Editing an antibody Fv against a YgfZ-like protein

The target was the tRNA-modifying protein YgfZ-like beta-barrel domain-containing protein from Enterobacterales.

Target sequence: MVARAKFRGANKRALWTLSGTASRVPEAGEDTELKMGDNWRRTGTVLAAVQLDDGSLMVQVVMNNDMEPDSVFRVRDDAGSLSIKPLPYSLEED

Starting Fv, with its heavy chain (HC) and light chain (LC) each numbered sequentially: VH: EVQLVESGGGLVQPGRSLRLSCTTSGFTFSSYMISWFRQAPGKGLEWVGFIDKKKHGGTAEYAAFVKGRFTISRDDSRSIAYLQMTSLKPEDTAVYYCSRPDQLEGDAAYWGQGTLVTVSS VL: DILMTQTPLSLSVTPGQPASISCKSSQSLLDELVVQLLYWYLQKPGQSPQLLIYEASYRASGVPERFSGSGSGTDFTLKIRRVEAEDVGVYYCMQNLETPYTFGQGTKVEIK

Structure prediction before any mutation:
């Protein structure tokens, strides 16, 4: 049991689902990057990814819990882009 | 340009009070927690406490040595965080820093230049 | 409270030579999402601290490639591949897995 009184802040991590395009399916442990104007900065780490039947990619990423919903991401150095998908409703209730 | 500027430091007698200000610019202040750290002359860094953003409850946490004597607050309309210090002791003599997180790089990514508080008779 | 122990406390380095600083924590800094909540800071003479390494191994924006961090759990290392004159100052490790945030004692790096 983790005590809620310890710490709350911007450095907390959460699990996010991203979707979009990439040249390949990334492996667990690979970096994702956040678009910062014309540049990219590391933002998180892939836990899992799958390519869907329509060719699009879904990626689970551990990164900061306060990401802006319209943020643009990519697999490190990839030409494609990924965007945030909301968590399933049941997870958001808690 | 992200800026944090601490002010309000000075020489005070033991037992007195002092309020430090962390004046910020170049970012949306209300979106960030603010942390306070201190460094006694010739010594290492020490966490004092933080105040969370109001969206997350606006609560503050403090190091044990500070409990009951210091209060951290924020004024989002003015983009200022405060450290209200009471019952000051000589061991509170330090440079006090405020700090803001970076969403990618952690909770203490940007630091002000610091303000010196000297508690002496 | 999580105790952070740095070694050495002082280090004199010939320019161009490597430097290595150890940080040990009294308990694991791995969080529930498998993130190492260990940070390295440099405080240059007369300046406020600046972030060098976040989450044990990632360089902060603008930090030269000669700086690298490694380690996991309770044992962490900061390395400077080739020390330059501008690298002098005091290096601190810090954890923010839980409050109070705690720092190592600092390692003073000087050029010899």

All structures and outcomes described here were predicted by computer, and none was tested experimentally.

The first variant, HC D52->R / HC L104->K, was expected to reduce affinity. HC L104 in CDR-H3 had rested against target L34, R41 and T43, while HC D52 in CDR-H2 had no steady partner. The variant could not be placed confidently on the target. Putting a lysine beside target R41 may have replaced hydrophobic packing with repulsion, but the effects of the two edits could not be separated.

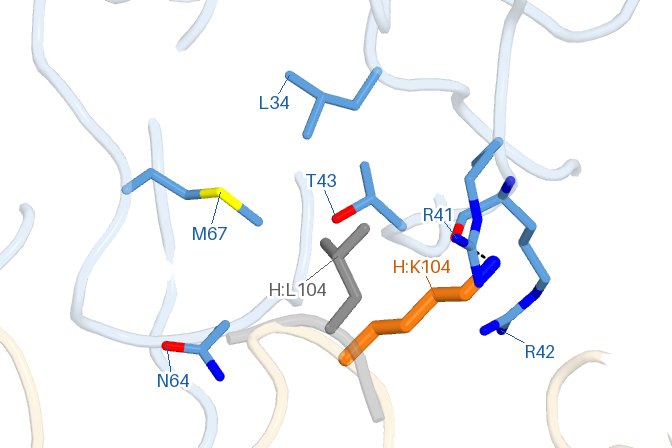
HC L104->K near target L34, R41 and T43, with the old side chain in gray, the new one in orange and target residues in blue. In every panel, a dashed line is a polar contact in that particular model; the text goes by what most predictions agree on, which may be fewer bonds.

The calculation disfavored HC M33->F / HC H56->Y / HC Q103->P. HC M33 in CDR-H1 had only grazed target A10, as HC H56 in CDR-H2 had target D66. HC Q103 in CDR-H3 was more involved, packing against and hydrogen bonding with target N64 and D66. No reliable binding mode emerged after the edits. Proline lacks hydrogen bond donors and restricts the backbone, making it a plausible culprit.

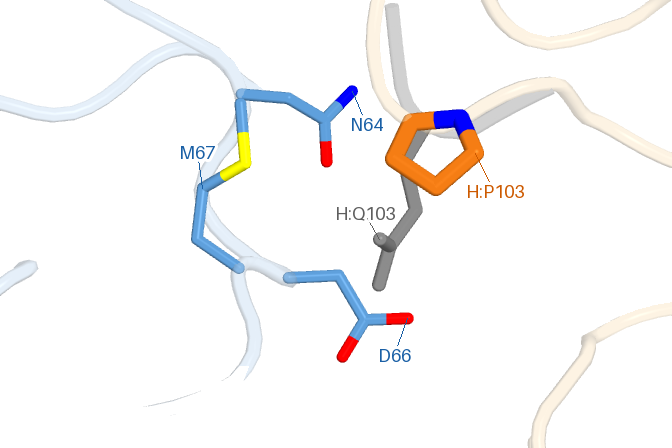
HC Q103->P beside target N64, D66 and M67.

HC G106->S / HC D107->I / LC Y54->W was expected to be a weaker binder. In the parent sequence, HC D107 in CDR-H3 hydrogen bonded to the backbone of target A10 and N11, while HC G106 brushed target N11 and the framework residue LC Y54 brushed target R42. The variant's placement was uncertain. An isoleucine side chain cannot accept hydrogen bonds, and the added bulk at the other positions may also have mattered.

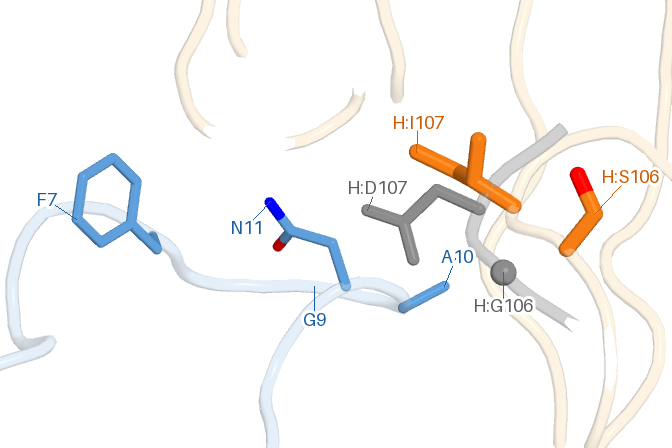
HC G106->S / HC D107->I near target G9, A10 and N11.

The single edit HC E105->T was predicted to diminish binding. This CDR-H3 glutamate had formed a salt bridge with target R41, and with threonine there was no dependable model of the complex. A short, neutral side chain presumably could not replace a long, acidic one at this basic patch.

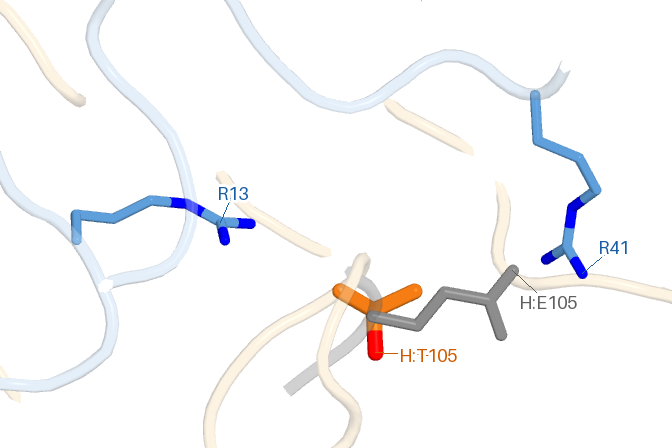
HC E105->T with target R13 and R41.

LC Y58->K / LC N96->T was predicted to be harmful. LC Y58 in CDR-L2 had lain against target R42 and hydrogen bonded to it, whereas LC N96 in CDR-L3 only just reached target N11. The new residues could not be positioned with confidence, so the contacts did not show which edit was responsible.

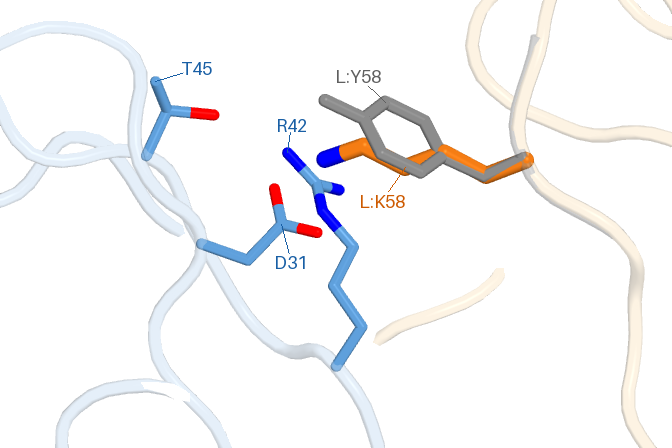
LC Y58->K, overlaid on the parent's pose, near target D31, R42 and T45.

Combining HC D107->Y / LC Y54->E was expected to reduce affinity, leaving the starting design as the parent sequence. The edits removed the aspartate that bonded to the backbone of target A10 and N11, along with a light touch on target R42, and no clear binding mode remained. Both isoleucine and tyrosine at HC 107 had now appeared in disfavored variants. This suggested a preference for a small hydrogen bond acceptor, although neither was tried alone.

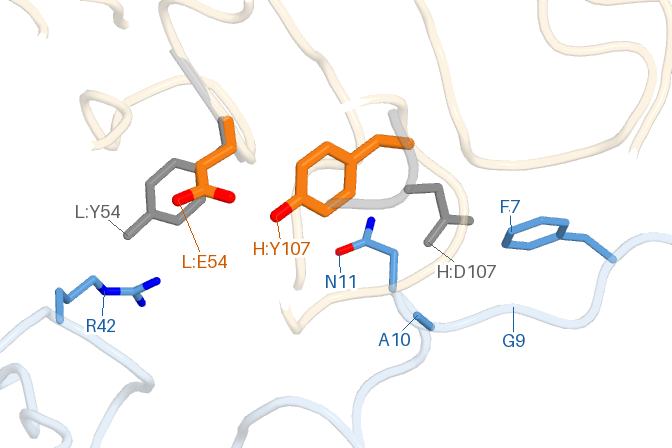
HC D107->Y / LC Y54->E, overlaid on the parent's pose, near target A10, N11 and R42.

HC M33->A / HC H56->Y was predicted to boost binding. Alanine sat against target A10, which methionine had only grazed. Where histidine had scarcely reached target D66, tyrosine packed against target K12 and D66 and hydrogen bonded to N65 and D66. The Fv also shifted, bringing HC F50 onto target G9 and forming salt bridges from HC D52 to target K12 and from HC K55 to target D66. In exchange, LC E55 lost its salt bridge to target R13 and LC Y58 its hydrogen bond to target R42.

The same tyrosine had been part of the disfavored second variant, so its companions mattered. Perhaps the small alanine let CDR-H2 approach more closely. Both edits entered the parent sequence.

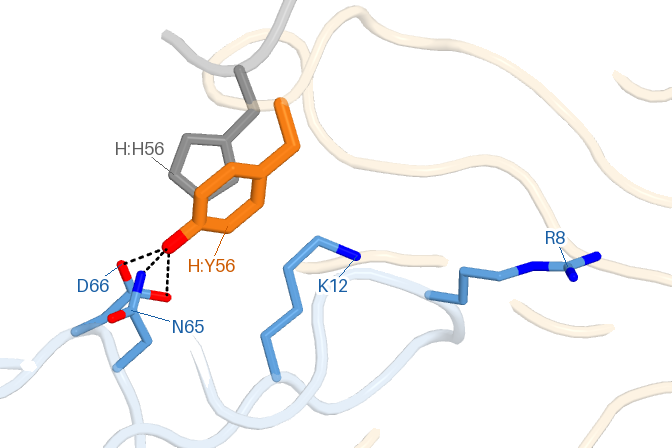
HC H56->Y among target K12, N65 and D66.

HC Y56->F / HC D102->L / LC Y101->N was expected to be a much weaker binder. Phenylalanine lacked the hydroxyl of HC Y56, which had hydrogen bonded to target N65 and D66, and leucine could not keep the salt bridge from HC D102 in CDR-H3 to target R41. LC Y101 in CDR-L3 had skimmed target R8, G9 and A10. The variant had no trustworthy pose, and the lost polar groups were a likely cause.

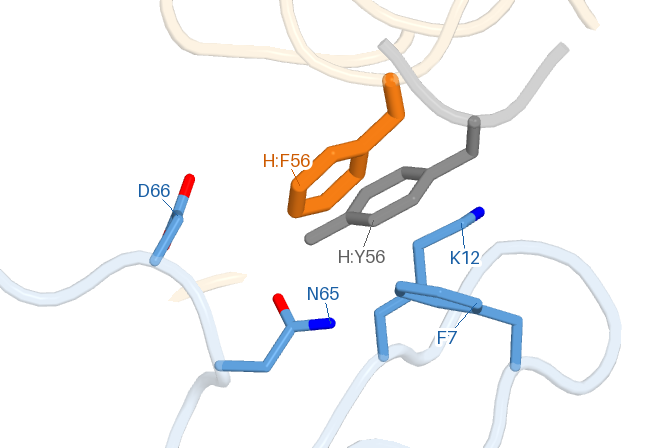
HC Y56->F near target F7, K12, N65 and D66.

The calculation favored HC D52->R / LC Y54->T / LC Y58->K. HC 52 gave up its salt bridge with target K12, but the arginine lay against target F7 and hydrogen bonded to the backbone of G9. At LC 58, lysine turned a hydrogen bond with target D31 into a salt bridge, kept the packing against target R42 and added a hydrogen bond to T45. LC 54 remained at the fringe of target R42. Elsewhere, HC E105 moved its salt bridge from target R41 to R42, HC L104 reached target M67, and HC Q103 lost some contact with target N64 and D66.

All three edits were carried forward. HC D52->R and LC Y58->K had each appeared in a disfavored variant, so their value probably depended on the accompanying edits or on the shifted pose.

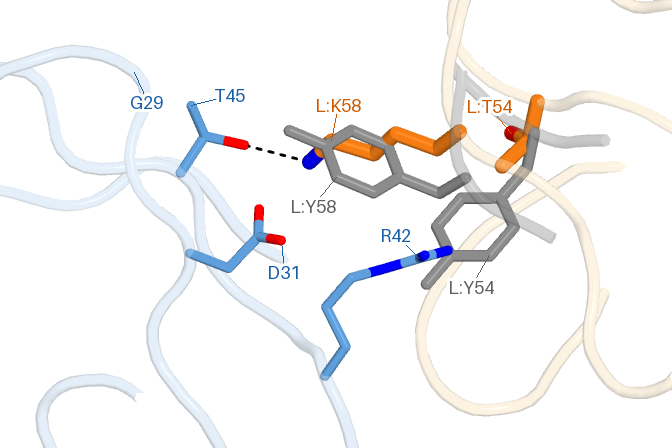
LC Y54->T / LC Y58->K with target D31, R42 and T45.

On its own, LC L33->Q was expected to enhance affinity, and it joined the parent sequence. The CDR-L1 leucine had packed against target K6, R13, A14 and V62, whereas glutamine rested on target L47. LC D31 took over the salt bridge to target R8 from LC E32, and HC R52 gained contact with target A10, while HC P101 left target N11 and HC L104 left target M67. The glutamine's own contact hardly explained the gain, which may have come from the rearrangement around it.

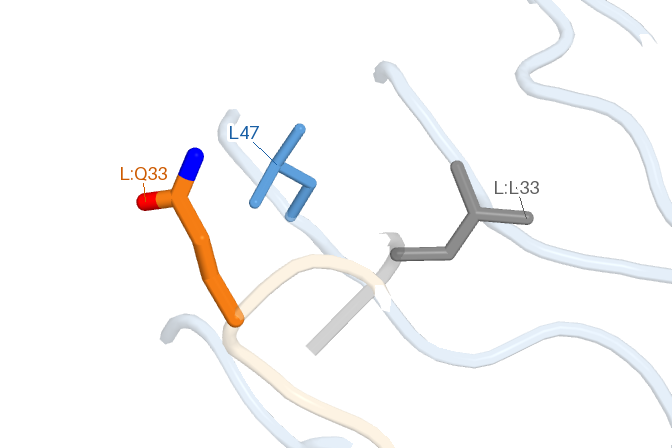
LC L33->Q beside target L47, with the two binders overlaid.

LC V34->Y was predicted to diminish binding. This CDR-L1 valine had fitted against target T45 and L47, but tyrosine found no steady partner. Its neighbors moved too: LC Q33 left target L47 for R13 and V62, and LC E32 came off target V62 and took the salt bridge to target R8 back from LC D31. The ring was probably too large for the spot that valine filled.

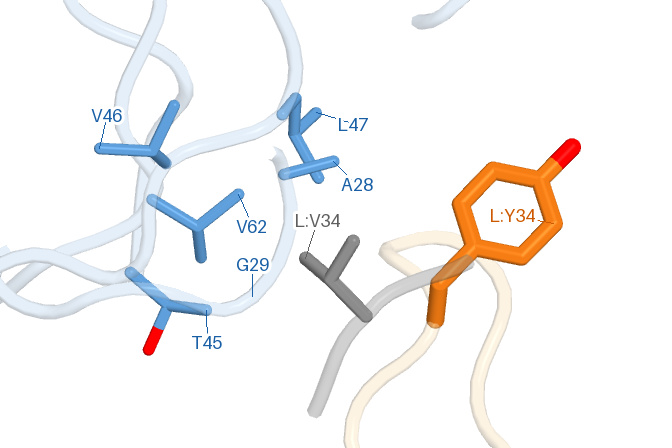
LC V34->Y near target T45, L47 and V62.

The calculation strongly disfavored LC K58->E / LC Y101->H. LC K58 had engaged target D31, R42 and T45, and LC Y101 by now lay against target G9 and hydrogen bonded to the backbone of A10. The variant could not be reliably placed. Reversing the charge opposite target D31 likely turned attraction into repulsion, though the shorter histidine could have contributed.

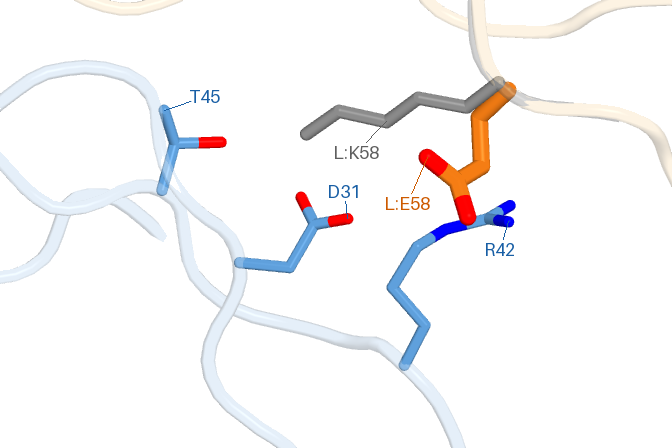
LC K58->E, overlaid on the parent's pose, with target D31, R42 and T45.

HC K53->V was expected to reduce affinity sharply. The CDR-H2 lysine had formed a salt bridge with target D66, whereas valine made no lasting contact. HC Q103 also lost its backbone hydrogen bond to target N64, HC E105 lost its packing against target R42, and LC K58 came close to the like charge of that arginine. Such widespread effects from one edit suggested that this salt bridge helped to orient the whole Fv.

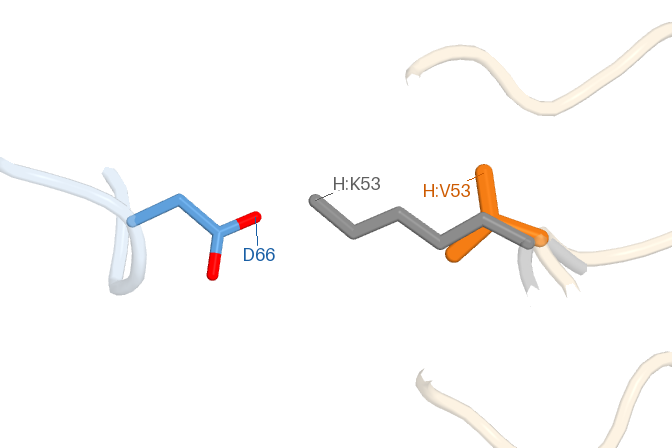
HC K53->V and target D66.

HC R52->Q / HC Y56->V / HC D107->Y was predicted to be very harmful. HC R52 had contacted target F7, G9 and A10, HC Y56 had spanned target F7, K12, N65 and D66, and HC D107 had hydrogen bonded to target N11. No convincing complex was found afterward. Valine offered neither the reach nor the hydroxyl of tyrosine, but any of the edits could have added to the loss.

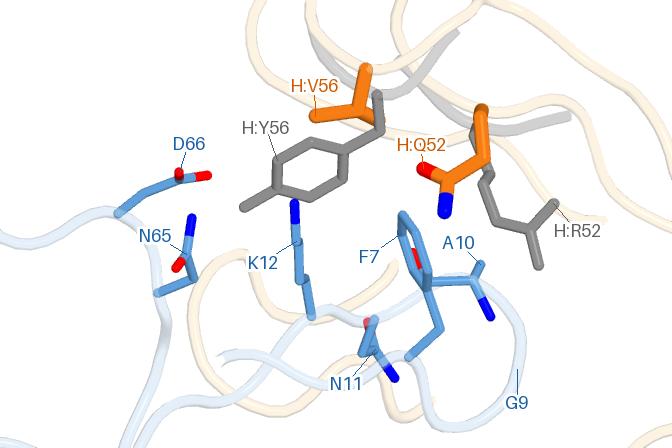
HC R52->Q / HC Y56->V, overlaid on the parent's pose, near target F7, G9, K12, N65 and D66.

LC V34->P / LC L97->F / LC Y101->W was expected to be a far weaker binder. The original residues had rested, in turn, on target T45 and L47, on R8, and on G9 and A10. Where their replacements lay was uncertain. Proline may have distorted CDR-L1, or the larger rings in CDR-L3 may have crowded the target.

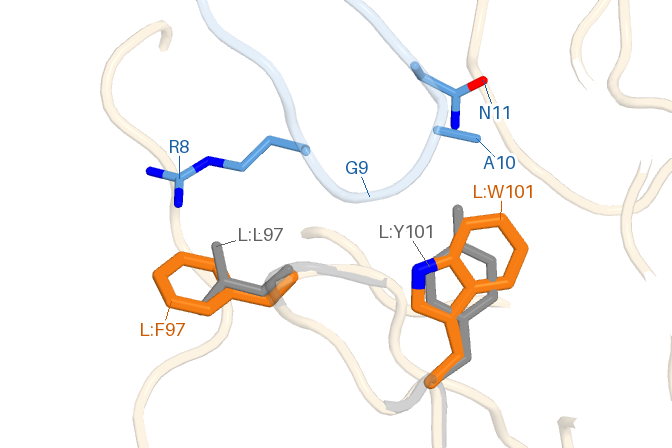
LC L97->F / LC Y101->W, overlaid on the parent's pose, near target R8, G9 and A10.

The best design overall carried HC M33->A / HC D52->R / HC H56->Y / LC L33->Q / LC Y54->T / LC Y58->K. It was expected to be a much stronger binder than the starting Fv, and its interface was predicted with moderate confidence.

Final sequence: VH: EVQLVESGGGLVQPGRSLRLSCTTSGFTFSSYAISWFRQAPGKGLEWVGFIRKKKYGGTAEYAAFVKGRFTISRDDSRSIAYLQMTSLKPEDTAVYYCSRPDQLEGDAAYWGQGTLVTVSS VL: DILMTQTPLSLSVTPGQPASISCKSSQSLLDEQVVQLLYWYLQKPGQSPQLLITEASKRASGVPERFSGSGSGTDFTLKIRRVEAEDVGVYYCMQNLETPYTFGQGTKVEIK

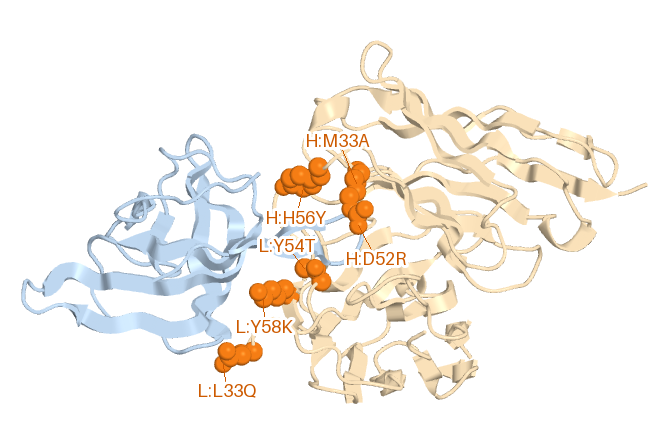
The whole final complex, with the target in pale blue, the binder in pale orange and side chains that differ from the start as orange spheres.

Taken together, the predictions favored matching the target's charges patch by patch. The clearest evidence was for lysine at HC 53, opposite target D66, and glutamate at HC 105, opposite target R41 and R42. HC K55 at target D66, HC D102 at target R41 and LC K58 at target D31 followed the same pattern, as did LC D31, E32 and E55 facing the target's basic R4, K6, R8 and R13.

Around target F7 to K12 and N64 to D66, the favored combination was a small residue at HC 33, arginine at HC 52, and tyrosines able to pack and hydrogen bond at HC 56 and LC 101, with HC Q103 and D107 retained. These preferences came from grouped edits, as did that for leucine at HC 104 against target L34. Near target T45 and L47, single edits favored glutamine over leucine at LC 33 and compact valine over tyrosine at LC 34. The predictions argued against removing salt bridges without replacement contacts and, less directly, against large side chains at HC 107 or prolines at HC 103 and LC 34.